Q: The target is a glutaredoxin from Gammaproteobacteria, with this sequence: MARKIKIYSTASCPRCDKSKQLLTKWGISYHEVRVDQSQKGLKEMMKRTNNARSVPQIFLGDDHIGGLDELTEAHMDGDLDGIS

The binder is a nanobody (VHH) that starts as: EVQLVESGGGVVQPGGSLRLSCAASGFTISNDYLYWYRQAAGIERELIASISNDGRTYYVDSVKGRFTISRDNSENTMYLQMNSLRAEDTGLYYCTAMEITIDENDRTFLLIYWGQGTLVTVSS

Folding the sequences together gives this model.
């Protein structure tokens, strides 16, 4: 299967919510990891991002896109083309 | 000044009980996710129990049925009731809080606080 989007998020996170809304609007599937509900998920995010302290954190496969701004830029640049 | 301070550790016999406390100062725990970790000598810290901001709990298999995590937001304190203690429960017990904050630009940050630990020794 093609690479998939993973978003690390929490409740009460406006930029997480907007990122998910945009992905849905663009027809792009994603897997959400709620780090406020999963210690394993939190450890995973911290390891993959060299201990980032903010959400959202968004990956395409193993590639770290970043947060909402970087997701939006990636979409505008065509980097998300062909992902479903 | 932000602190988490554990207390209630000590020496007990197998089958005994202890109640650990974790008192927070400099912040309120009411919206935080709270955790207990334990560290035996020469081993990495392991998560043993957690309690969400709305009171949902999790326990690793080795402590299920013996340990109970609870929170009292009005006292700004979390507890771990440990019953039927075993030698393998010996270790340094840490409390942790994860606070979620949102700044004026809607950016969401995770603040993680650690206590200094309280020692539990289970010996016959």
């Amino acid at each position: 299967m093609a690479r998939k989007i993973k978003i690390y998020s929490t409740a009460s996170c406006p930029r997480c919510d907007k990122s998910k809304q945009l992905l849905t609007k663009w027809g792009i599937s994603y897997h959400e990891v709620r780090v406020d509900q999963s210690q394993k998920g939190l450890k995973e995010m911290m390891k993959r991002t060299n201990n980032a302290r903010s959400v959202p954190q968004i990956f395409l496969g193993d590639d770290h896109i970043g947060g909402l701004d970087e997701l939006t830029e990636a979409h505008m640049d065509g980097d998300l083309d062909g992902i479903s | 000044e932000v602190q988490l301070v554990e207390s209630g550790g000590g020496v007990v016999q197998p089958g005994g009980s202890l109640r650990l406390s974790c008192a927070a100062s400099g912040f309120t725990i009411s919206n935080d996710y709270l955790y207990w970790y334990r560290q035996a000598a020469g081993i990495e810290r392991e998560l043993i129990a957690s309690i969400s901001n709305d009171g949902r709990t999790y326990y690793v298999d080795s402590v299920k049925g013996r340990f109970t995590i609870s929170r009292d937001n009005s006292e700004n304190t979390m507890y771990l009731q440990m019953n039927s203690l075993r030698a393998e429960d010996t270790g340094l017990y840490y409390c942790t809080a994860m606070e979620i904050t949102i700044d004026e630009n809607d950016r969401t940050f995770l603040l993680i606080y650690w206590g200094q630990g309280t020692l539990v020794t289970v010996s016959s």

Where do the two meet?

A: Mostly along the binder's CDR3, which lies across target T10, S12, C13, P14 and R15 and pairs its backbone with the target loop from R53 to V55. To one side, binder Y33 and M98 touch target D36, while binder Y35, Y37 and L47 gather around target Q39. Residues are numbered sequentially along each chain, not by an antibody scheme. Every structure and outcome here is a computed prediction, with no laboratory measurement behind it.

Q: The first candidate is R107Y, in CDR3, where the arginine rests against target R15. What happens?

A: Predicted affinity is about the same, so the starting design remains the current lead. The tyrosine keeps the contact with R15 and adds a hydrogen bond to target D69. That bond may only repay the cost of taking both polar groups away from water.

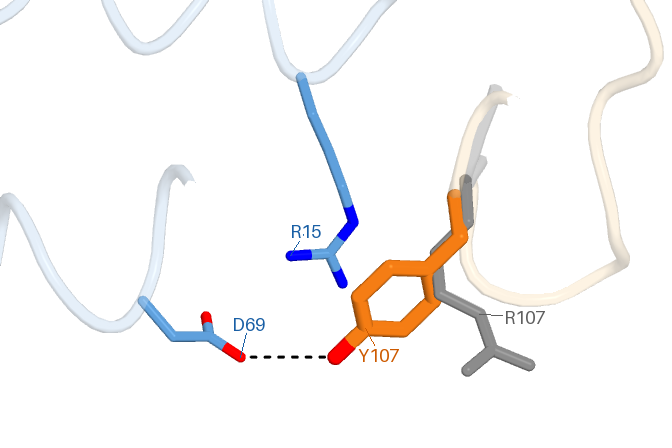
R107Y with target R15 and D69; close-ups show the old side chain in gray, the new one in orange and target residues in blue. Dashes in these pictures mark polar contacts in a single prediction; only those that persist from model to model count as bonds in the text.

Q: In CDR1, binder Y33 lies against target D36. How does Y33R fare?

A: It is a poorer predicted binder and is dropped. No reliable pose emerges, so its contacts are unknown. Arginine could in principle pair with aspartate, but its long, flexible, strongly hydrated side chain may fit this spot badly.

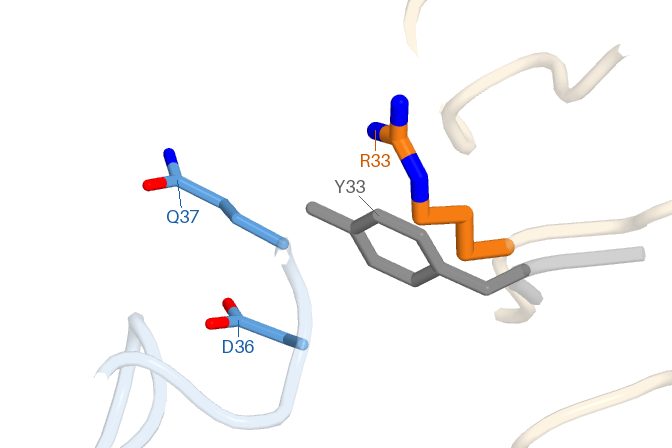
Y33R, shown with target D36 and Q37.

Q: What about I102T? That CDR3 isoleucine touches target S12 and P14.

A: The replacement is computed to be favorable, and this candidate becomes the current lead. Threonine stays against P14 and makes a hydrogen bond to the backbone of S12. The likely advantage is that it keeps a branched shape beside the proline while offering a hydroxyl to a polar backbone group, which isoleucine cannot do.

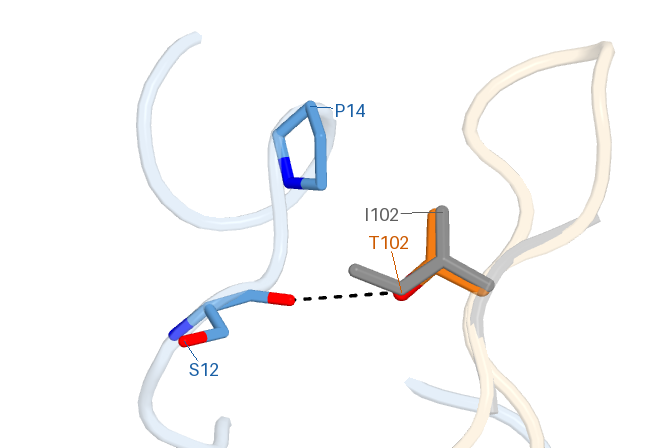
I102T beside target S12 and P14.

Q: With T102 in place, what does S30R do? The serine is in CDR1 and has no lasting contact with the target.

A: It makes little difference to predicted affinity and is not kept. The arginine finds no steady partner either, presumably because it stays out in solvent.

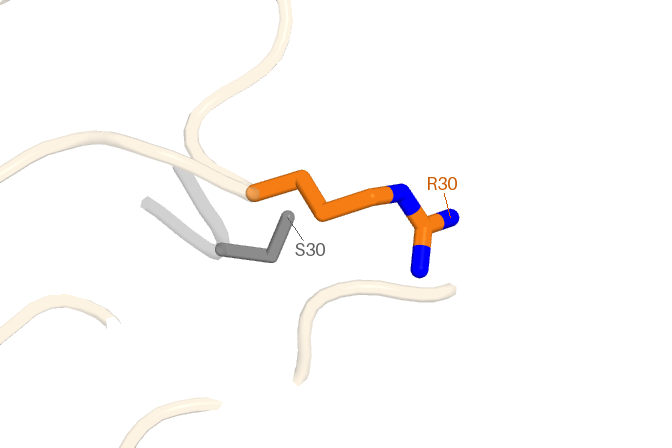
S30R, with no target residue near enough to draw.

Q: Binder T108, in CDR3, sits against target C13 and V55, and its backbone hydrogen-bonds to that of V55. What comes of T108V?

A: Predicted affinity is far lower than for the current lead, and the complex has no dependable pose. Valine is almost the same size and shape as threonine, with a methyl in place of the hydroxyl. That suggests the hydroxyl matters, perhaps for holding the loop in shape, although the modelled contacts show no specific target partner for it.

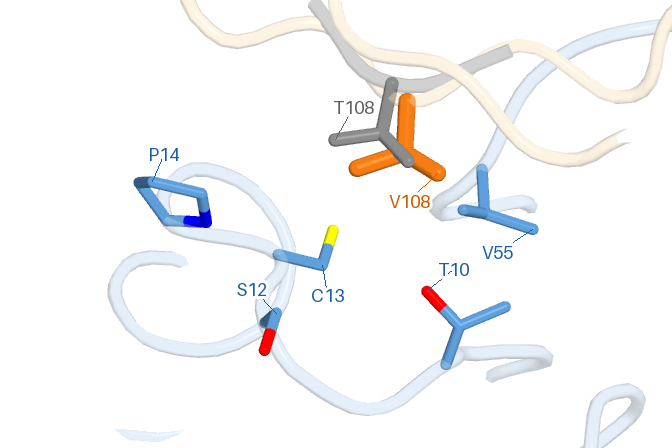
T108V among target T10, S12, C13, P14 and V55.

Q: And Y35V, at the CDR1 tyrosine that leans on target Q39?

A: This is about as good a predicted binder as the current lead, which keeps Y35. Valine loses touch with Q39, while elsewhere binder I100 gains contact with target D36 and binder L110 with target V55. Those gains may offset the loss, or the ring may contribute little to begin with.

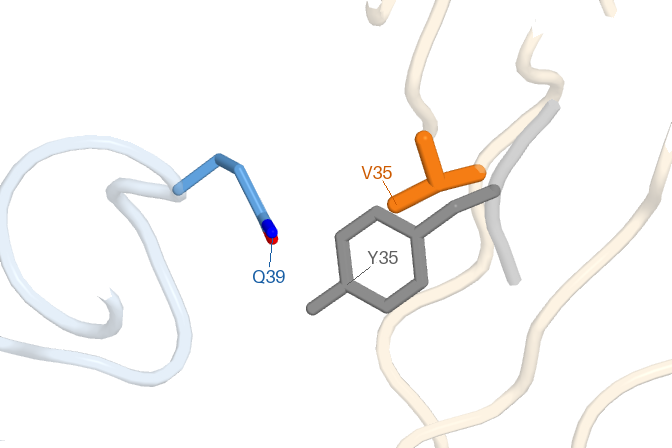
Y35V, shown with target Q39.

Q: Binder I100, in CDR3, meets target T10. How does I100H compare?

A: It is computed to be strongly unfavorable, so the isoleucine stays. The candidate cannot be placed on the target with confidence. A flat, polar imidazole is probably a poor substitute for a branched hydrocarbon against this part of the target loop.

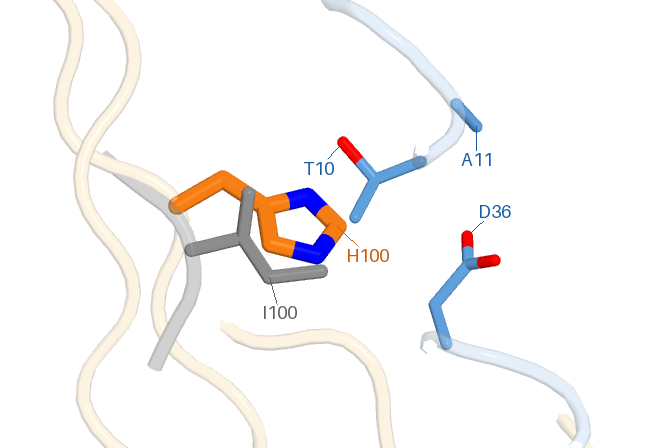
I100H near target T10, A11 and D36.

Q: Back at binder Y33, with its ring against target D36, what does Y33V give?

A: A better predicted binder. It becomes the current lead, now carrying I102T+Y33V. Valine still touches D36, so the contacts alone do not explain the gain. Since arginine does worse than tyrosine here and valine does better, a compact side chain may let the surfaces settle together more easily.

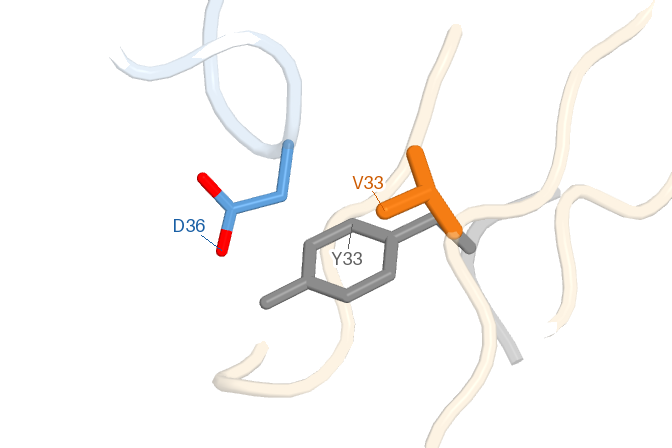
Y33V beside target D36.

Q: F109Y adds a hydroxyl to the CDR3 ring that lies on target S54. Does that matter?

A: Predicted affinity hardly moves, and F109 is retained. Tyrosine lies on S54 too, which suggests that the shared ring supplies the contact and the hydroxyl is merely tolerated.

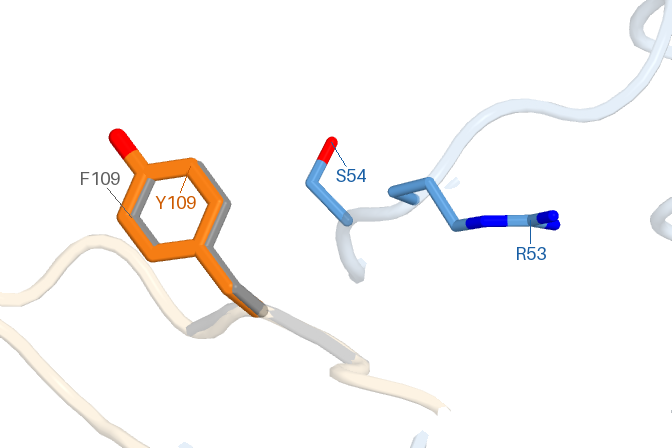
F109Y with target R53 and S54.

Q: Binder S30 still has no steady target contact. What does S30R do now that V33 is nearby?

A: It is computed to be neutral again, and the serine stays. The arginine still engages nothing on the target, so the smaller residue at binder position 33 does not seem to bring it into play.

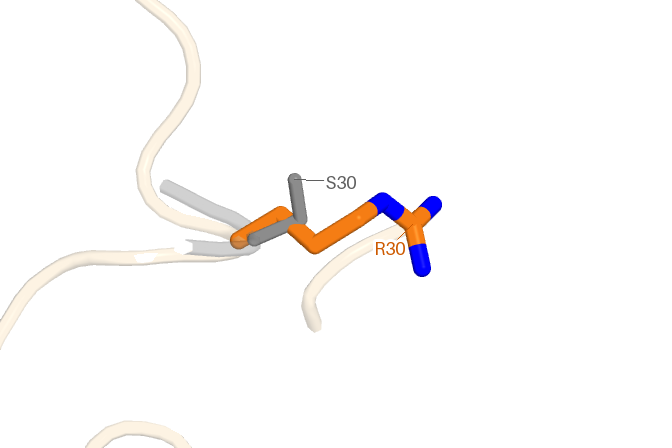
S30R, with no target residue within drawing range.

Q: How about T108I, at the threonine that touches target C13 and V55 and pairs with the V55 backbone?

A: That candidate is a far poorer predicted binder and is set aside, with no trustworthy pose to inspect. Isoleucine keeps threonine's branching, but it loses the hydroxyl and adds bulk. Valine already does badly without the extra carbon, so the missing hydroxyl is the more likely common cause.

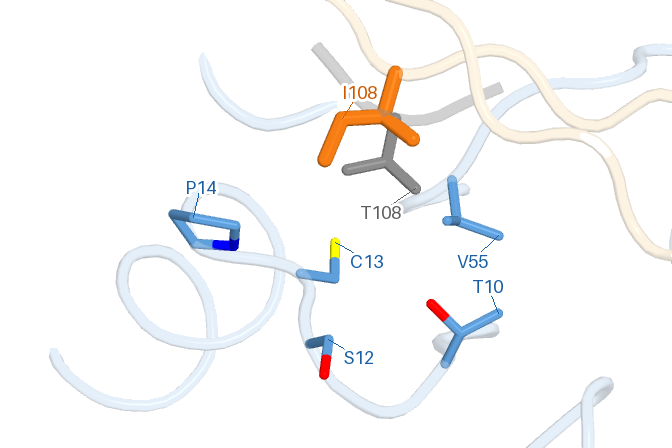
T108I among target T10, S12, C13, P14 and V55.

Q: In the current lead, M98 of CDR3 touches L42, on a target helix. What is the effect of M98L?

A: Predicted affinity is essentially unchanged, and methionine is kept. Leucine reaches L42 as well. One medium-sized nonpolar side chain can apparently stand in for another here, with no special need for sulfur.

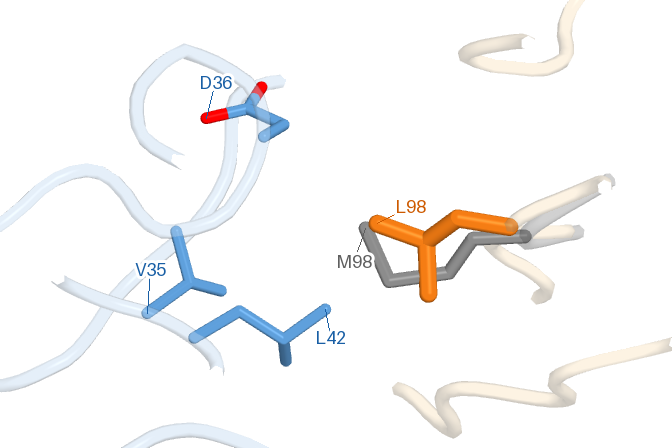
M98L with target V35, D36 and L42.

Q: Binder L110, in CDR3, rests on target R53, and their backbones are hydrogen-bonded. What follows from L110E?

A: The replacement is computed to be highly unfavorable and is not carried forward. Its pose is too uncertain to read contacts from. Although glutamate might be expected to pair with R53, the target's surroundings include nonpolar V35, L42, M45 and V55, and burying a charge among them would probably be costly.

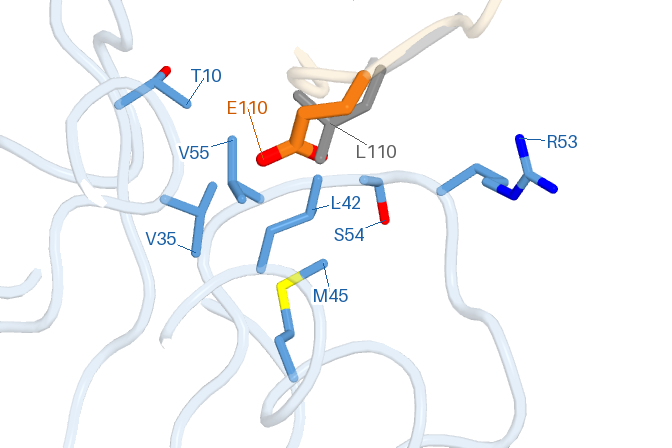
L110E laid onto the earlier design's pose, with target residues including V35, L42, M45, R53 and V55.

Q: What about M98H, at the methionine that meets target L42?

A: Predicted affinity is much lower, so the current lead stands. No convincing bound arrangement is found. Given that leucine is tolerated, histidine's polarity, its rigid ring or both seem ill suited to the nonpolar contact with L42.

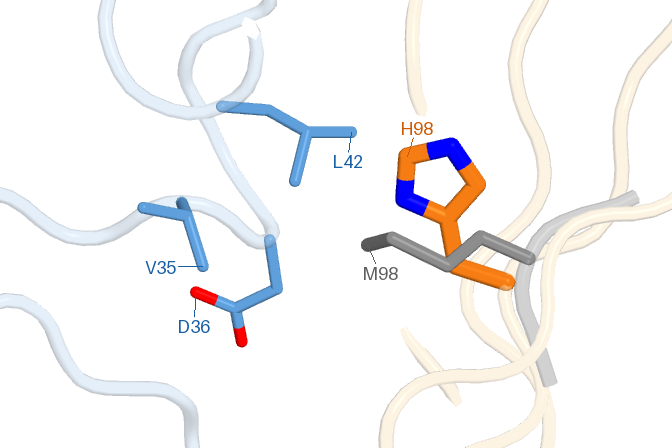
M98H near target V35, D36 and L42.

Q: T108L puts leucine where the binder's threonine contacts target C13 and V55. How does it do?

A: It is a much poorer predicted binder, with no well-defined pose, and T108 stays. Moving the branch point farther from the backbone does not help. Valine, isoleucine and leucine all lack the hydroxyl, which supports the inference that this position needs a small side chain with some polarity.

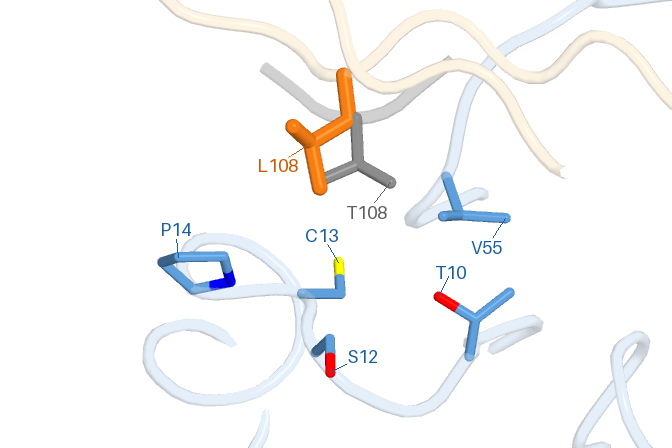
T108L among target T10, S12, C13, P14 and V55.

Q: Binder N105, in CDR3, hydrogen-bonds through its backbone to target R15. What does N105R change?

A: Very little in predicted affinity, and it is not adopted. The same backbone bond forms with arginine. The side chain probably matters little to that interaction, even when it adds a positive charge in the neighborhood of R15.

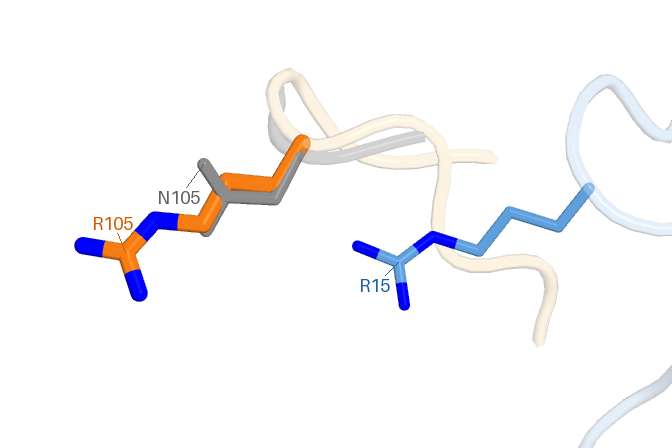
N105R beside target R15.

Q: And L110Q, at the leucine that lies against target R53 and bonds to its backbone?

A: Predicted affinity is far lower, and the leucine is retained. The pose is again unreliable. Glutamine is neutral, so charge alone cannot account for the result with glutamate. Both replacements put a polar end where leucine has a nonpolar one, and the loss of hydrophobic packing is the likelier shared problem.

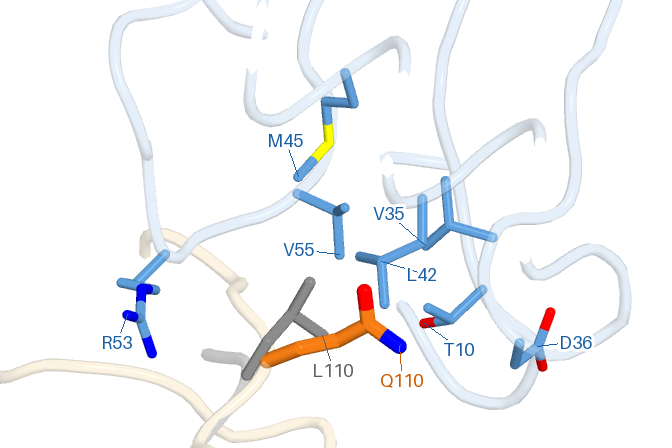
L110Q laid onto the earlier design's pose, with target residues including V35, L42, M45, R53 and V55.

Q: M98F brings a phenyl ring to the binder position that touches target L42. What is the result?

A: It is computed to be unfavorable, though less so than histidine, and M98 stays. Phenylalanine touches target V35 and D36 as well as L42, but wider contact need not mean a better fit. A rigid ring may crowd a space that suits methionine or leucine, with histidine paying a further price for its polarity.

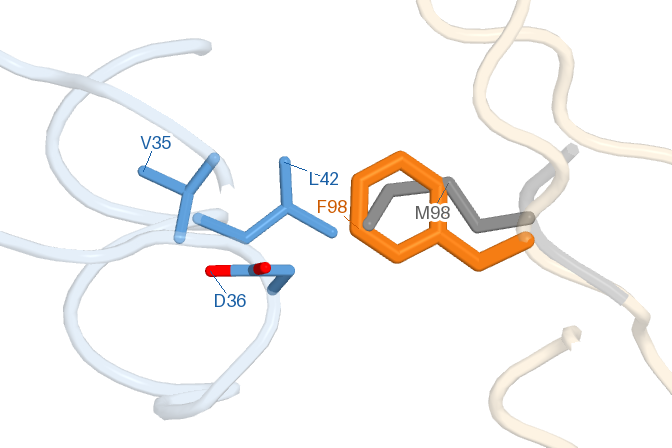
M98F with target V35, D36 and L42.

Q: Binder D32, in CDR1, makes no persistent contact with the target. How does D32A turn out?

A: It is a far better predicted binder and becomes the current lead. Alanine has no steady target contact either, so direct contacts do not explain the gain. Its neighbor V33 touches target D36, and removing a negative charge nearby may ease repulsion. A change in the preferred shape of CDR1 is also possible.

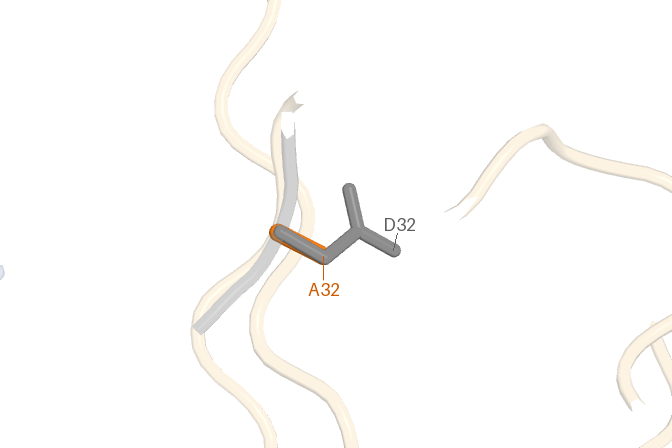
D32A, with no target residue close enough to show.

Q: Which design is best overall?

A: The one carrying D32A+Y33V+I102T, a far better predicted binder than the starting design. Its sequence is: EVQLVESGGGVVQPGGSLRLSCAASGFTISNAVLYWYRQAAGIERELIASISNDGRTYYVDSVKGRFTISRDNSENTMYLQMNSLRAEDTGLYYCTAMEITTDENDRTFLLIYWGQGTLVTVSS

Its interface is modelled with confidence. Relative to the start, binder T102 adds a hydrogen bond to the target S12 backbone, binder Y35 to target Q39, and R56 of CDR2 to target Q37. Binder M98 meets target L42 instead of D36, and binder L110 lies against target R53 and V55.

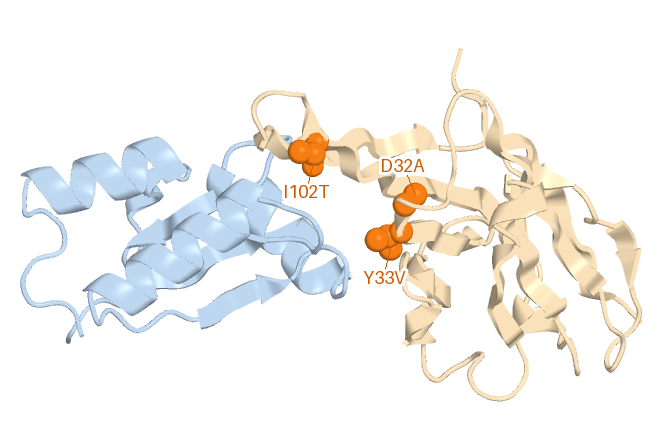
The whole final complex, with the target in pale blue, the binder in pale orange and the side chains changed by D32A+Y33V+I102T as orange spheres.

Q: So what does this target want from a binder?

A: The predictions favor a CDR3 whose backbone pairs with target R53 and V55, supported by particular side chains: threonine at binder position 108, leucine at 110 and isoleucine at 100. Binder position 98 suits a nonpolar residue without a ring, such as methionine or leucine, and 102 benefits from a threonine that can bond to the target backbone. In CDR1, they favor small, uncharged residues at 32 and 33, namely alanine and valine. Binder positions 30, 35, 105, 107 and 109 accept the replacements tried, without clear gain.

The predictions argue against purely hydrocarbon side chains in place of binder T108, polar ones at 110, histidine at 100, rings at 98, arginine at 33 and aspartate at 32. They also give no support for choosing a residue just because the target has an opposite charge nearby, since size and local polarity appear to count for more at these contacts.